Scientist: The site we want to cover is awkward. An oily helix face, with a phenylalanine and methionines, lies beside a strand edge that carries a lysine and an aspartate. A binder has to bury grease without stranding charge. The target is a DUF2922 domain-containing protein from a Clostridiales bacterium.

Target sequence: MKVIVNQSDSVLKVVFSKGFDENNKEVLKTKTLPDLRTSASNEAFYEAAKFMHSMQKHDMKKVTRHEAYELLEDKE

The binder is an 83-residue helical miniprotein, and it is the first incumbent.

Starting binder: QTVAEELDAKMDSVISNPSKKEKLKILDEILKKIKKYEALFLKIEGDKKKRKKLIKKFGGDPSAEEAKNMVNGANILIDIIRQ

In silico complex, binder last:
Amino acid sequence: MKVIVNQSDSVLKVVFSKGFDENNKEVLKTKTLPDLRTSASNEAFYEAAKFMHSMQKHDMKKVTRHEAYELLEDKE
Amino acid sequence: QTVAEELDAKMDSVISNPSKKEKLKILDEILKKIKKYEALFLKIEGDKKKRKKLIKKFGGDPSAEEAKNMVNGANILIDIIRQ
């Protein structure tokens, strides 16, 4: 059996802290930017996150890069 | 609404837009606006009265370094999206 691998575009997720609610629980908001070039470096992804952070007032808590692979059976 | 608030809203539009072409168009608008205000803040550096007016209109007082970093960050994101 042969398997074909299709790599999807990368996703940048940046978690911002909106502060704490009335119950002293931290309120988080994740901003997700899909369809990013897979060949871009982690450093470039982090600079993009810093730019997203600079566009708004909330503190940046976490930056993650996500990759996905579609696996297909090659039925020859 | 301040310029900074406008830029924040435009960035949310970039995030939510399904079209790569439209994301790039909005990012170009953001980049042009950041460059405009970078130049304005530099031009009036040392003029306290004009600077106070500009800070109020922009909604912040970015340093020259911060403004340059915002321009650089916009270009990096554009490059990651484009191809």
């Amino acid at each position: 059996m042969k398997v074909i691998v299709n790599q999807s575009d990368s996703v940048l997720k940046v978690v911002f802290s909106k502060g704490f609610d009335e119950n002293n629980k931290e309120v988080l908001k994740t901003k997700t930017l899909p369809d990013l070039r897979t060949s871009a470096s982690n450093e470039a992804f982090y600079e993009a996150a810093k730019f997203m952070h600079s566009m708004q007032k909330h503190d940046m808590k976490k930056v993650t890069r996500h990759e996905a692979y579609e696996l297909l059976e090659d039925k020859e | 609404q301040t310029v900074a608030e406008e830029l924040d809203a435009k960035m949310d539009s970039v995030i939510s837009n399904p079209s790569k072409k439209e994301k790039l168009k909005i990012l170009d608008e953001i980049l042009k606006k950041i460059k405009k205000y970078e130049a304005l803040f530099l031009k009036i550096e040392g003029d306290k009265k004009k600077r106070k007016k500009l800070i109020k209109k922009f909604g912040g007082d970015p340093s020259a370094e911060e403004a340059k970093n915002m321009v650089n960050g916009a270009n990096i994101l554009i490059d990651i999206i484009r191809q």

Colleague: Keep one caution in mind: the structures are models, and whether a change strengthens, weakens or preserves binding is also computed, not measured.

Scientist: The first step makes two changes on the binder's last helix, Met70Ala and Ala74Val. How do they do?

Colleague: Predicted affinity falls, so the incumbent stays. Met70 sits at the rim, lightly touching the target's Phe51, Ser54 and Met55; Ala70 loses the Met55 contact. Residue 74 lies against Phe51 both before and after. The shorter side chain at 70 may cost some oily contact, but the two changes aren't separated.

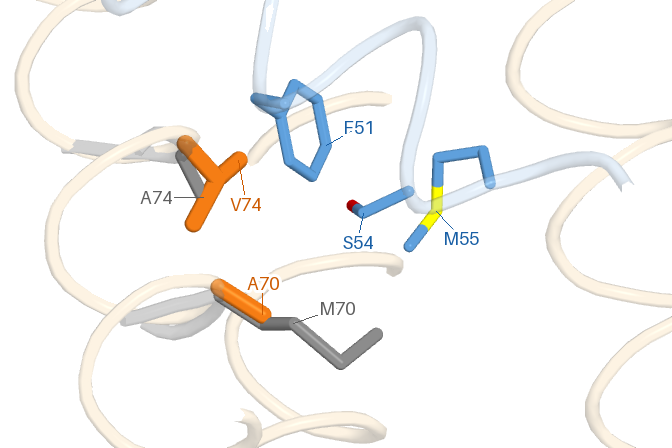
Met70Ala and Ala74Val, with target residues Phe51, Ser54 and Met55 in blue, the old side chains in gray and the new ones in orange. Only one of the repeated predictions is pictured each time, with dashes for its possible hydrogen bonds; the text goes by what most predictions agree on, which may be fewer bonds.

Scientist: Next, from the same incumbent, Pro18Gly in a loop and Leu77Gln on the last helix.

Colleague: The pair is strongly disfavored by the calculation and is dropped. Leu77 fills a pocket formed by the target's Leu33, Ala48 and Phe51. Gln77 touches the same three residues, but it probably pays for placing a polar amide among oily neighbors. Residue 18 only grazes the target's Asp35 in either form. New salt bridges from the binder's Lys20 to Asp9 and Lys23 to Asp35 don't rescue the design.

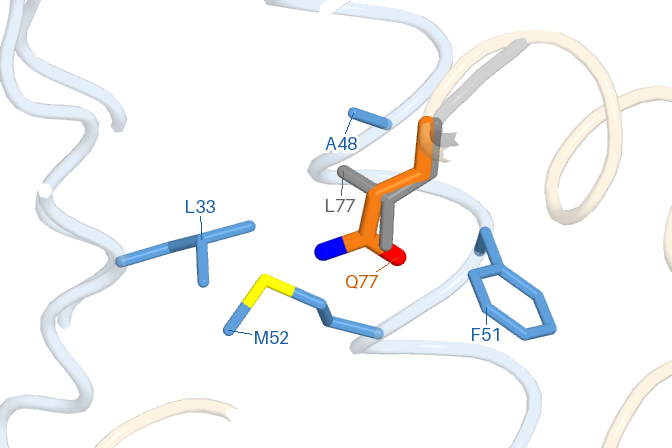
Leu77Gln beside target residues Leu33, Ala48, Phe51 and Met52.

Scientist: Then Pro18Ser, together with Ile76Lys on the last helix.

Colleague: Here there is a large predicted loss, and the incumbent holds. Ile76 rests on the target's Ala44 and Glu47. Lys76 keeps Glu47 but gives up Ala44, and Ser18 no longer reaches Asp35. Lysine near a glutamate sounds attractive, yet no salt bridge appears in the model. Losing oily contact with Ala44 is a plausible part of the cost, though the changes come together.

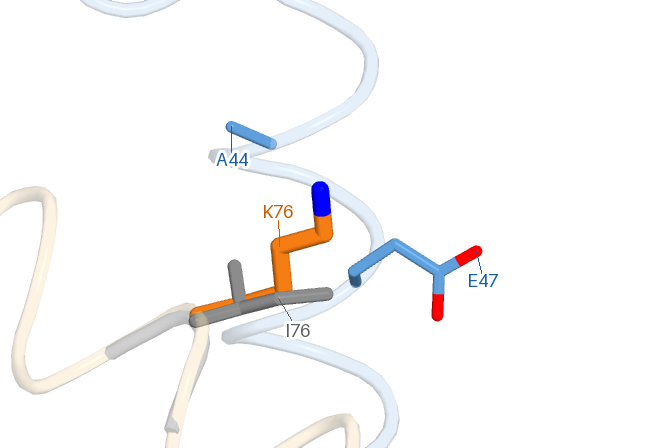
Ile76Lys, with target residues Ala44 and Glu47.

Scientist: What about Lys20Leu on the second helix with Ile80Val on the last?

Colleague: Predicted binding is weaker, so neither is kept. Ile80 nestles among the target's Leu36, Ala40, Ala44 and Phe45, and its backbone hydrogen-bonds with that of Arg37. Val80 preserves all of this with a slightly smaller side chain. Leu20 loses a light contact with Asp35 and, with it, a positive charge near an acidic residue. Either change could be responsible.

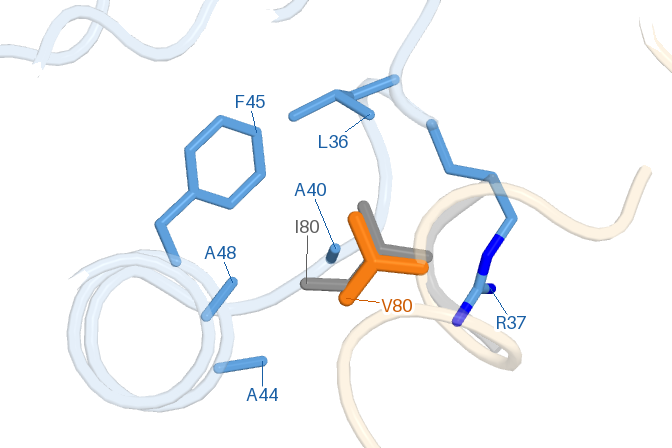
Ile80Val, surrounded by target residues Leu36, Arg37, Ala40, Ala44, Phe45 and Ala48.

Scientist: The next step pairs Met11Phe on the first helix with Ile34Leu on the second.

Colleague: The calculation disfavors it, and the incumbent is unchanged. Met11 touches the target's Met55; Phe11 spreads over Phe51, Met52 and Met55. Position 34 keeps its contacts with Phe51 and Met55. Elsewhere, Ile80 loses Ala44. So the local gain in contact doesn't bring a better prediction, perhaps because the bulkier aromatic ring disturbs the fit nearby.

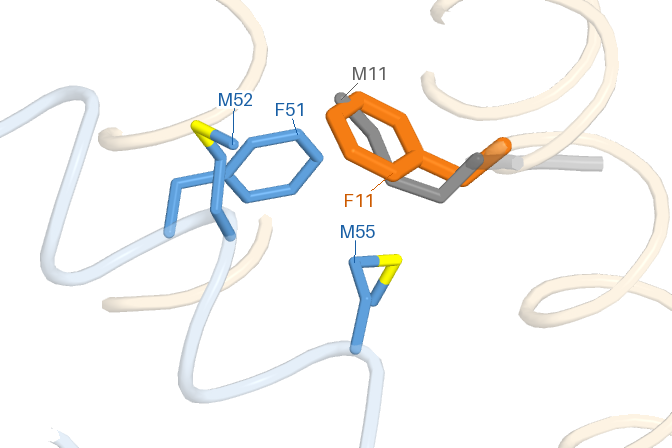
Met11Phe, with target residues Phe51, Met52 and Met55.

Scientist: Now Gly60Val, in a loop, alongside Ile80Leu.

Colleague: Predicted affinity rises, and both changes are carried forward. Gly60 touches nothing on the target, whereas Val60 reaches Gln56 and Lys57. Leu80 keeps Leu36, Ala44, Phe45 and the backbone pairing with Arg37, but gives up Ala40. The added nonpolar surface at 60 may help, and leucine clearly suits the pocket well enough, but the credit can't be divided. The backbone hydrogen bond from the binder's Gln83 to Arg37 disappears here, so that loss alone need not sink a design.

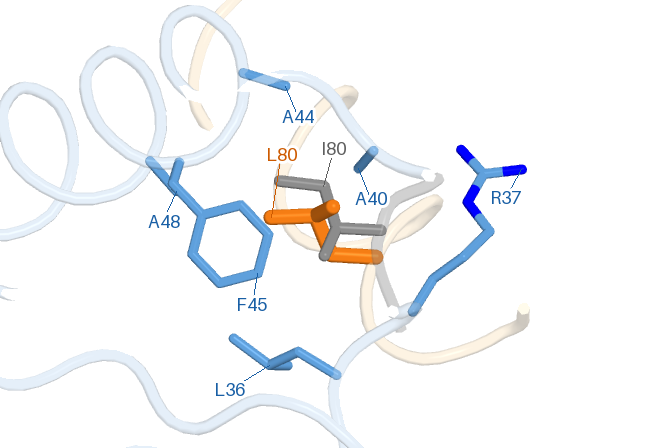
Ile80Leu, with target residues Leu36, Arg37, Ala40, Ala44, Phe45 and Ala48.

Scientist: With Val60 and Leu80 in place, the next step tries Phe58Asn on the third helix and Ile81Trp on the last.

Colleague: A predicted loss, so the new incumbent stands. Ile81 only skims the target's Leu33 and Leu36. Trp81 settles on Leu33, Asp35 and Leu36, and hydrogen-bonds to the backbone of Pro34. Residue 58 has no steady contact in either form. The contacts at 81 improve while the prediction worsens, so they don't explain the result. Losing the large nonpolar Phe58 could matter within the binder itself, but that is a guess.

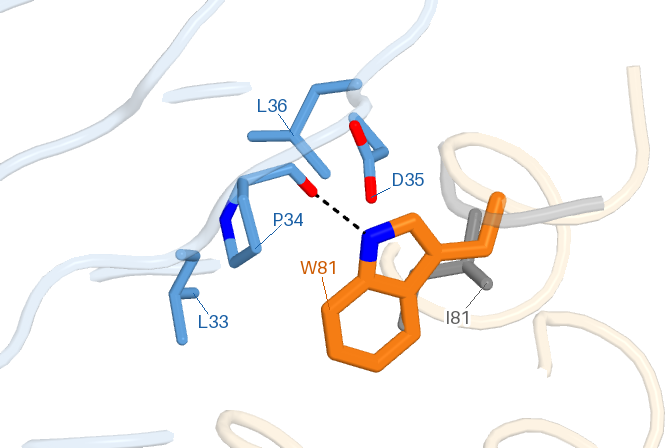
Ile81Trp, with target residues Leu33, Pro34, Asp35 and Leu36.

Scientist: Gly59Pro, in a loop, with Ala74Tyr?

Colleague: Predicted binding is much weaker, and the pair is discarded. Ala74 lies against the target's Phe51, and so does Tyr74, but the whole binder shifts on the target. Asp8 lets go of Gln56 and Ile15 lets go of Lys31, while Lys20 and Lys23 pick up Asp35. Tyrosine's bulk may be too much for this spot. Proline, which stiffens a loop, is also a suspect even though residue 59 makes no steady contact.

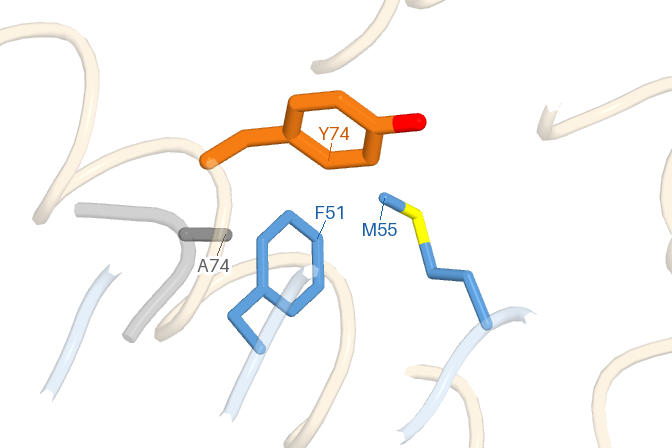
Ala74Tyr, with target residues Phe51 and Met55.

Scientist: A single change now: Leu80Thr.

Colleague: Predicted affinity is lower, and this time one position accounts for it. Leu80 covers the target's Leu36, Ala44 and Phe45. Thr80 holds Leu36 and touches Ala40, but loses Ala44 and Phe45; the backbone pairing with Arg37 survives. A smaller, partly polar side chain likely fills this oily pocket less well. Leu80 remains.

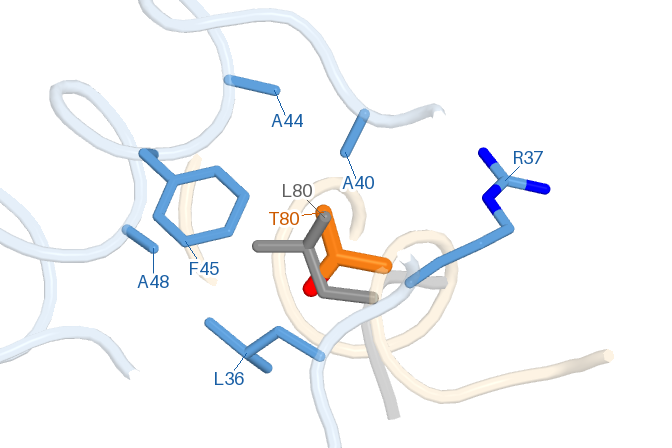
Leu80Thr, with target residues Leu36, Arg37, Ala40, Ala44, Phe45 and Ala48.

Scientist: And Leu80Arg, alone?

Colleague: This one brings a large predicted drop, so Leu80 stays again. Arg80 touches Leu36, Arg37 and Ala40 but abandons Ala44 and Phe45. The backbone pairing is intact, so the side chain is the likelier problem: a positive charge replaces grease and lies next to the target's own Arg37.

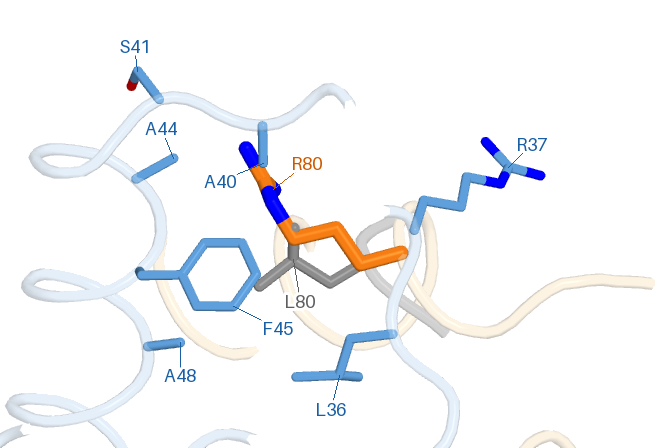
Leu80Arg, with target residues Leu36, Arg37, Ala40, Ser41, Ala44, Phe45 and Ala48.

Scientist: Back to position 74, with Ala74Leu by itself.

Colleague: The calculation favors it, and Leu74 joins the incumbent. Alanine and leucine both sit on the target's Phe51, but leucine offers more nonpolar surface to that ring, which is the likely benefit. The prediction improves even though Ile30 loses Phe51 and Val60 loses both Gln56 and Lys57.

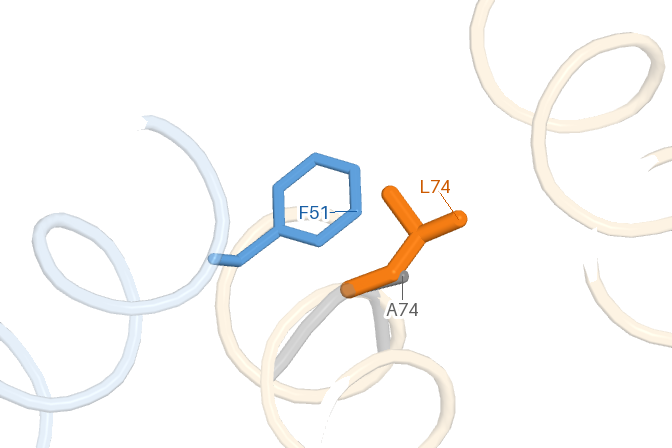
Ala74Leu, with target residue Phe51.

Scientist: Would aromatics go further? The next step makes Leu74Phe and Leu80Trp together.

Colleague: Predicted affinity falls steeply, and both leucines are retained. The model doesn't settle on a trustworthy placement for this version, so its contacts can't be read. What is at stake is Leu74 on the target's Phe51 and Leu80 on Leu36, Ala44 and Phe45. Two bulky rings may overfill the space, but which one does the harm is unknown.

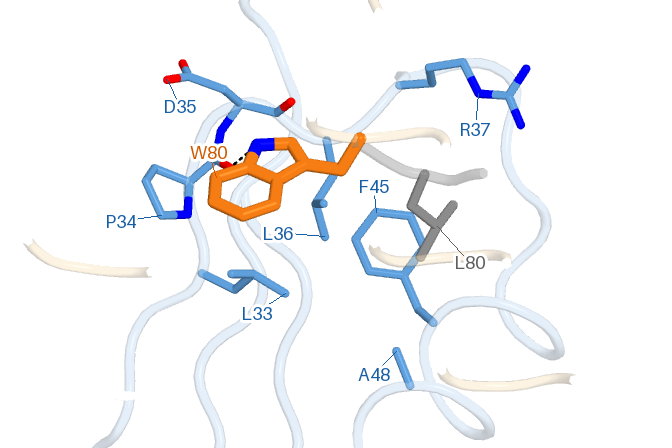
Leu80Trp, with target residues Leu33, Pro34, Asp35, Leu36, Arg37, Phe45 and Ala48.

Scientist: Asp12Glu, on the first helix, keeps the charge. Does the length matter?

Colleague: It seems to: predicted binding is weaker, and Asp12 stays. Both acids form a salt bridge with the target's Lys31, so charge alone doesn't account for the loss. The longer side chain may fit less neatly. Gln83, at the binder's far end, also loses its contact with Leu36.

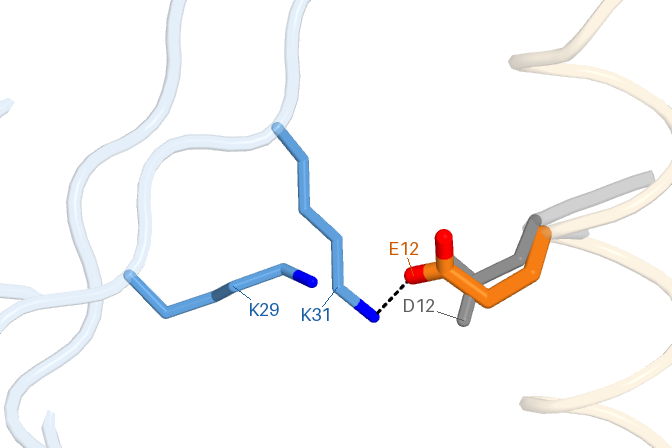
Asp12Glu, with target residues Lys29 and Lys31.

Scientist: Ile81Phe, on its own?

Colleague: Strongly disfavored, so Ile81 is kept. The isoleucine makes light contact with the target's Leu33, Asp35 and Leu36; Phe81 sits more firmly on the two leucines. However, Gln83 loses its side-chain hydrogen bond to the backbone of Asp35, along with its contacts to Leu36 and Arg37. The larger ring may be displacing that neighboring end of the chain.

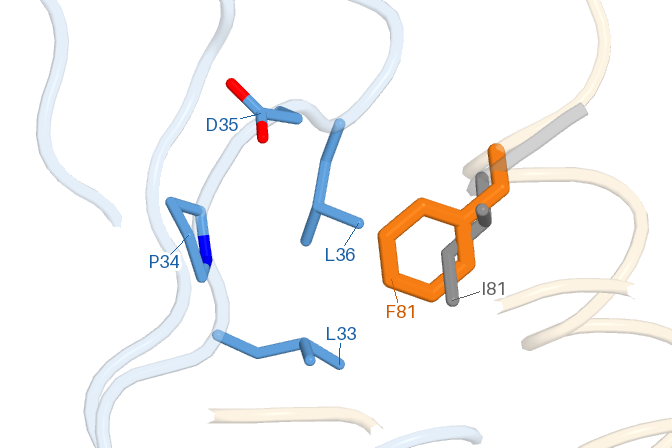
Ile81Phe, with target residues Leu33, Pro34, Asp35 and Leu36.

Scientist: Two changes on the first helix come next, Asp8Asn and Met11Leu.

Colleague: A large predicted loss; the incumbent survives. Asp8 forms a salt bridge with the target's Lys31 and touches Gln56. Asn8, having no charge, loses both and moves onto Met55. Leu11 trades Met55 for Phe51. The missing charge opposite a lysine is a sensible suspect, but Met11Leu may contribute too.

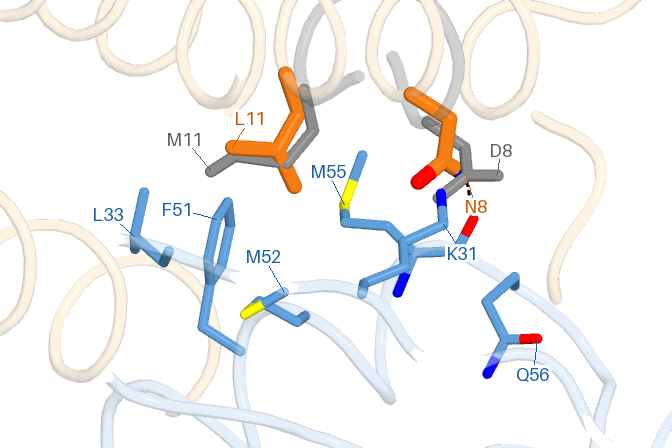
Asp8Asn and Met11Leu, with target residues Lys31, Leu33, Phe51, Met52, Met55 and Gln56.

Scientist: Ser16Ala, also on the first helix?

Colleague: Predicted affinity is essentially unchanged, so the incumbent keeps Ser16. Neither side chain has steady contact with the target, which fits a neutral result.

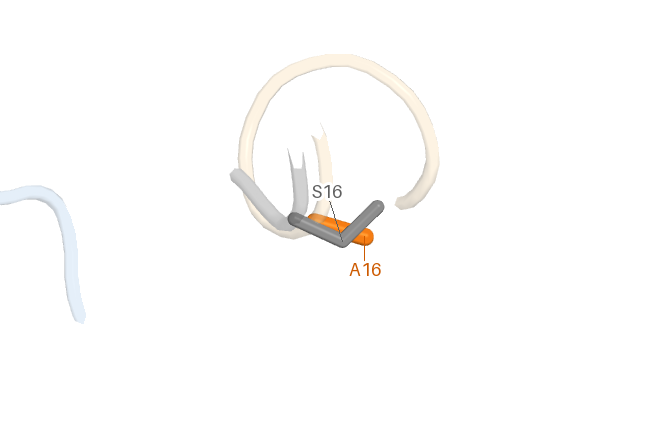
Ser16Ala, where no target residue is close enough to be drawn.

Scientist: And Met70Gln, by itself?

Colleague: Again, the prediction hardly moves, and Met70 stays. Met70 touches the target's Ser54; Gln70 does too and adds a hydrogen bond to it. At this rim, a polar partner for serine seems to compensate for the lost nonpolar surface.

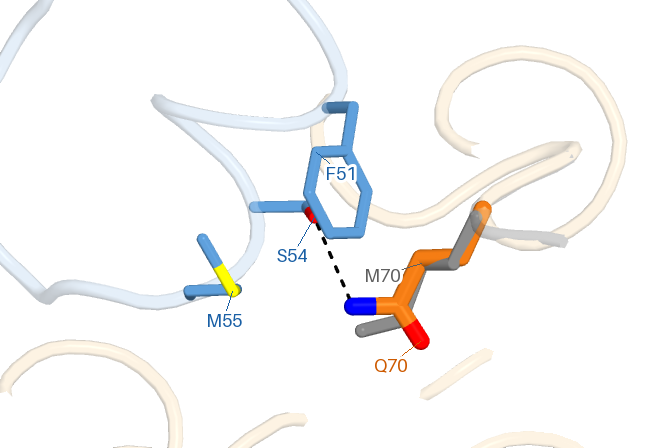
Met70Gln, with target residues Phe51, Ser54 and Met55.

Scientist: So where does the incumbent end up?

Colleague: The overall best is the start plus Gly60Val, Ile80Leu and Ala74Leu, with predicted binding stronger than the starting design's.

Final binder: QTVAEELDAKMDSVISNPSKKEKLKILDEILKKIKKYEALFLKIEGDKKKRKKLIKKFGVDPSAEEAKNMVNGLNILIDLIRQ

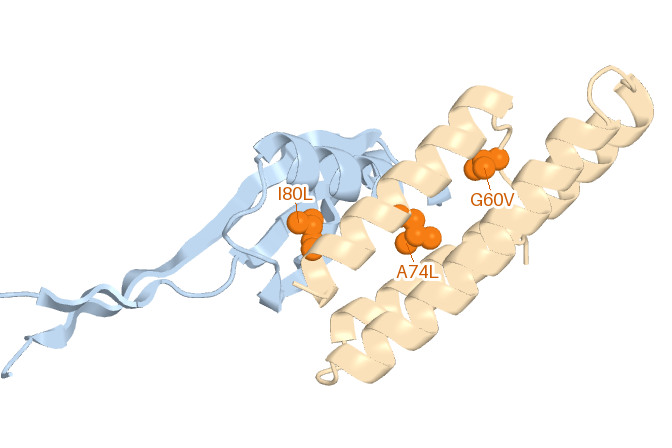
The whole final complex, with the target in pale blue, the binder in pale orange, and the side chains that differ from the start as orange spheres.

Scientist: What does this target want from a binder, then?

Colleague: The predictions favor an oily ridge along the last helix. Position 80 carries the clearest lesson: leucine suits the pocket of Leu36, Ala44 and Phe45, while threonine is worse and arginine much worse. Position 74 favors leucine against Phe51; valine, tyrosine and phenylalanine all appear in weaker designs, but always beside another change. Leucine at 77 and isoleucine at 76 look worth keeping, since polar or charged replacements coincide with large losses, again in pairs.

Scientist: And the charged edge?

Colleague: There the predictions favor acids facing Lys31: aspartate at 12 rather than glutamate, and probably aspartate at 8. At 81, isoleucine beats phenylalanine, and tryptophan does no better in its pair, so extra contact isn't a reliable guide. Position 70 tolerates methionine or glutamine, and 16 is free to vary between serine and alanine. What to avoid is polarity or charge in the oily pocket, and bulky rings added merely to touch more of the target.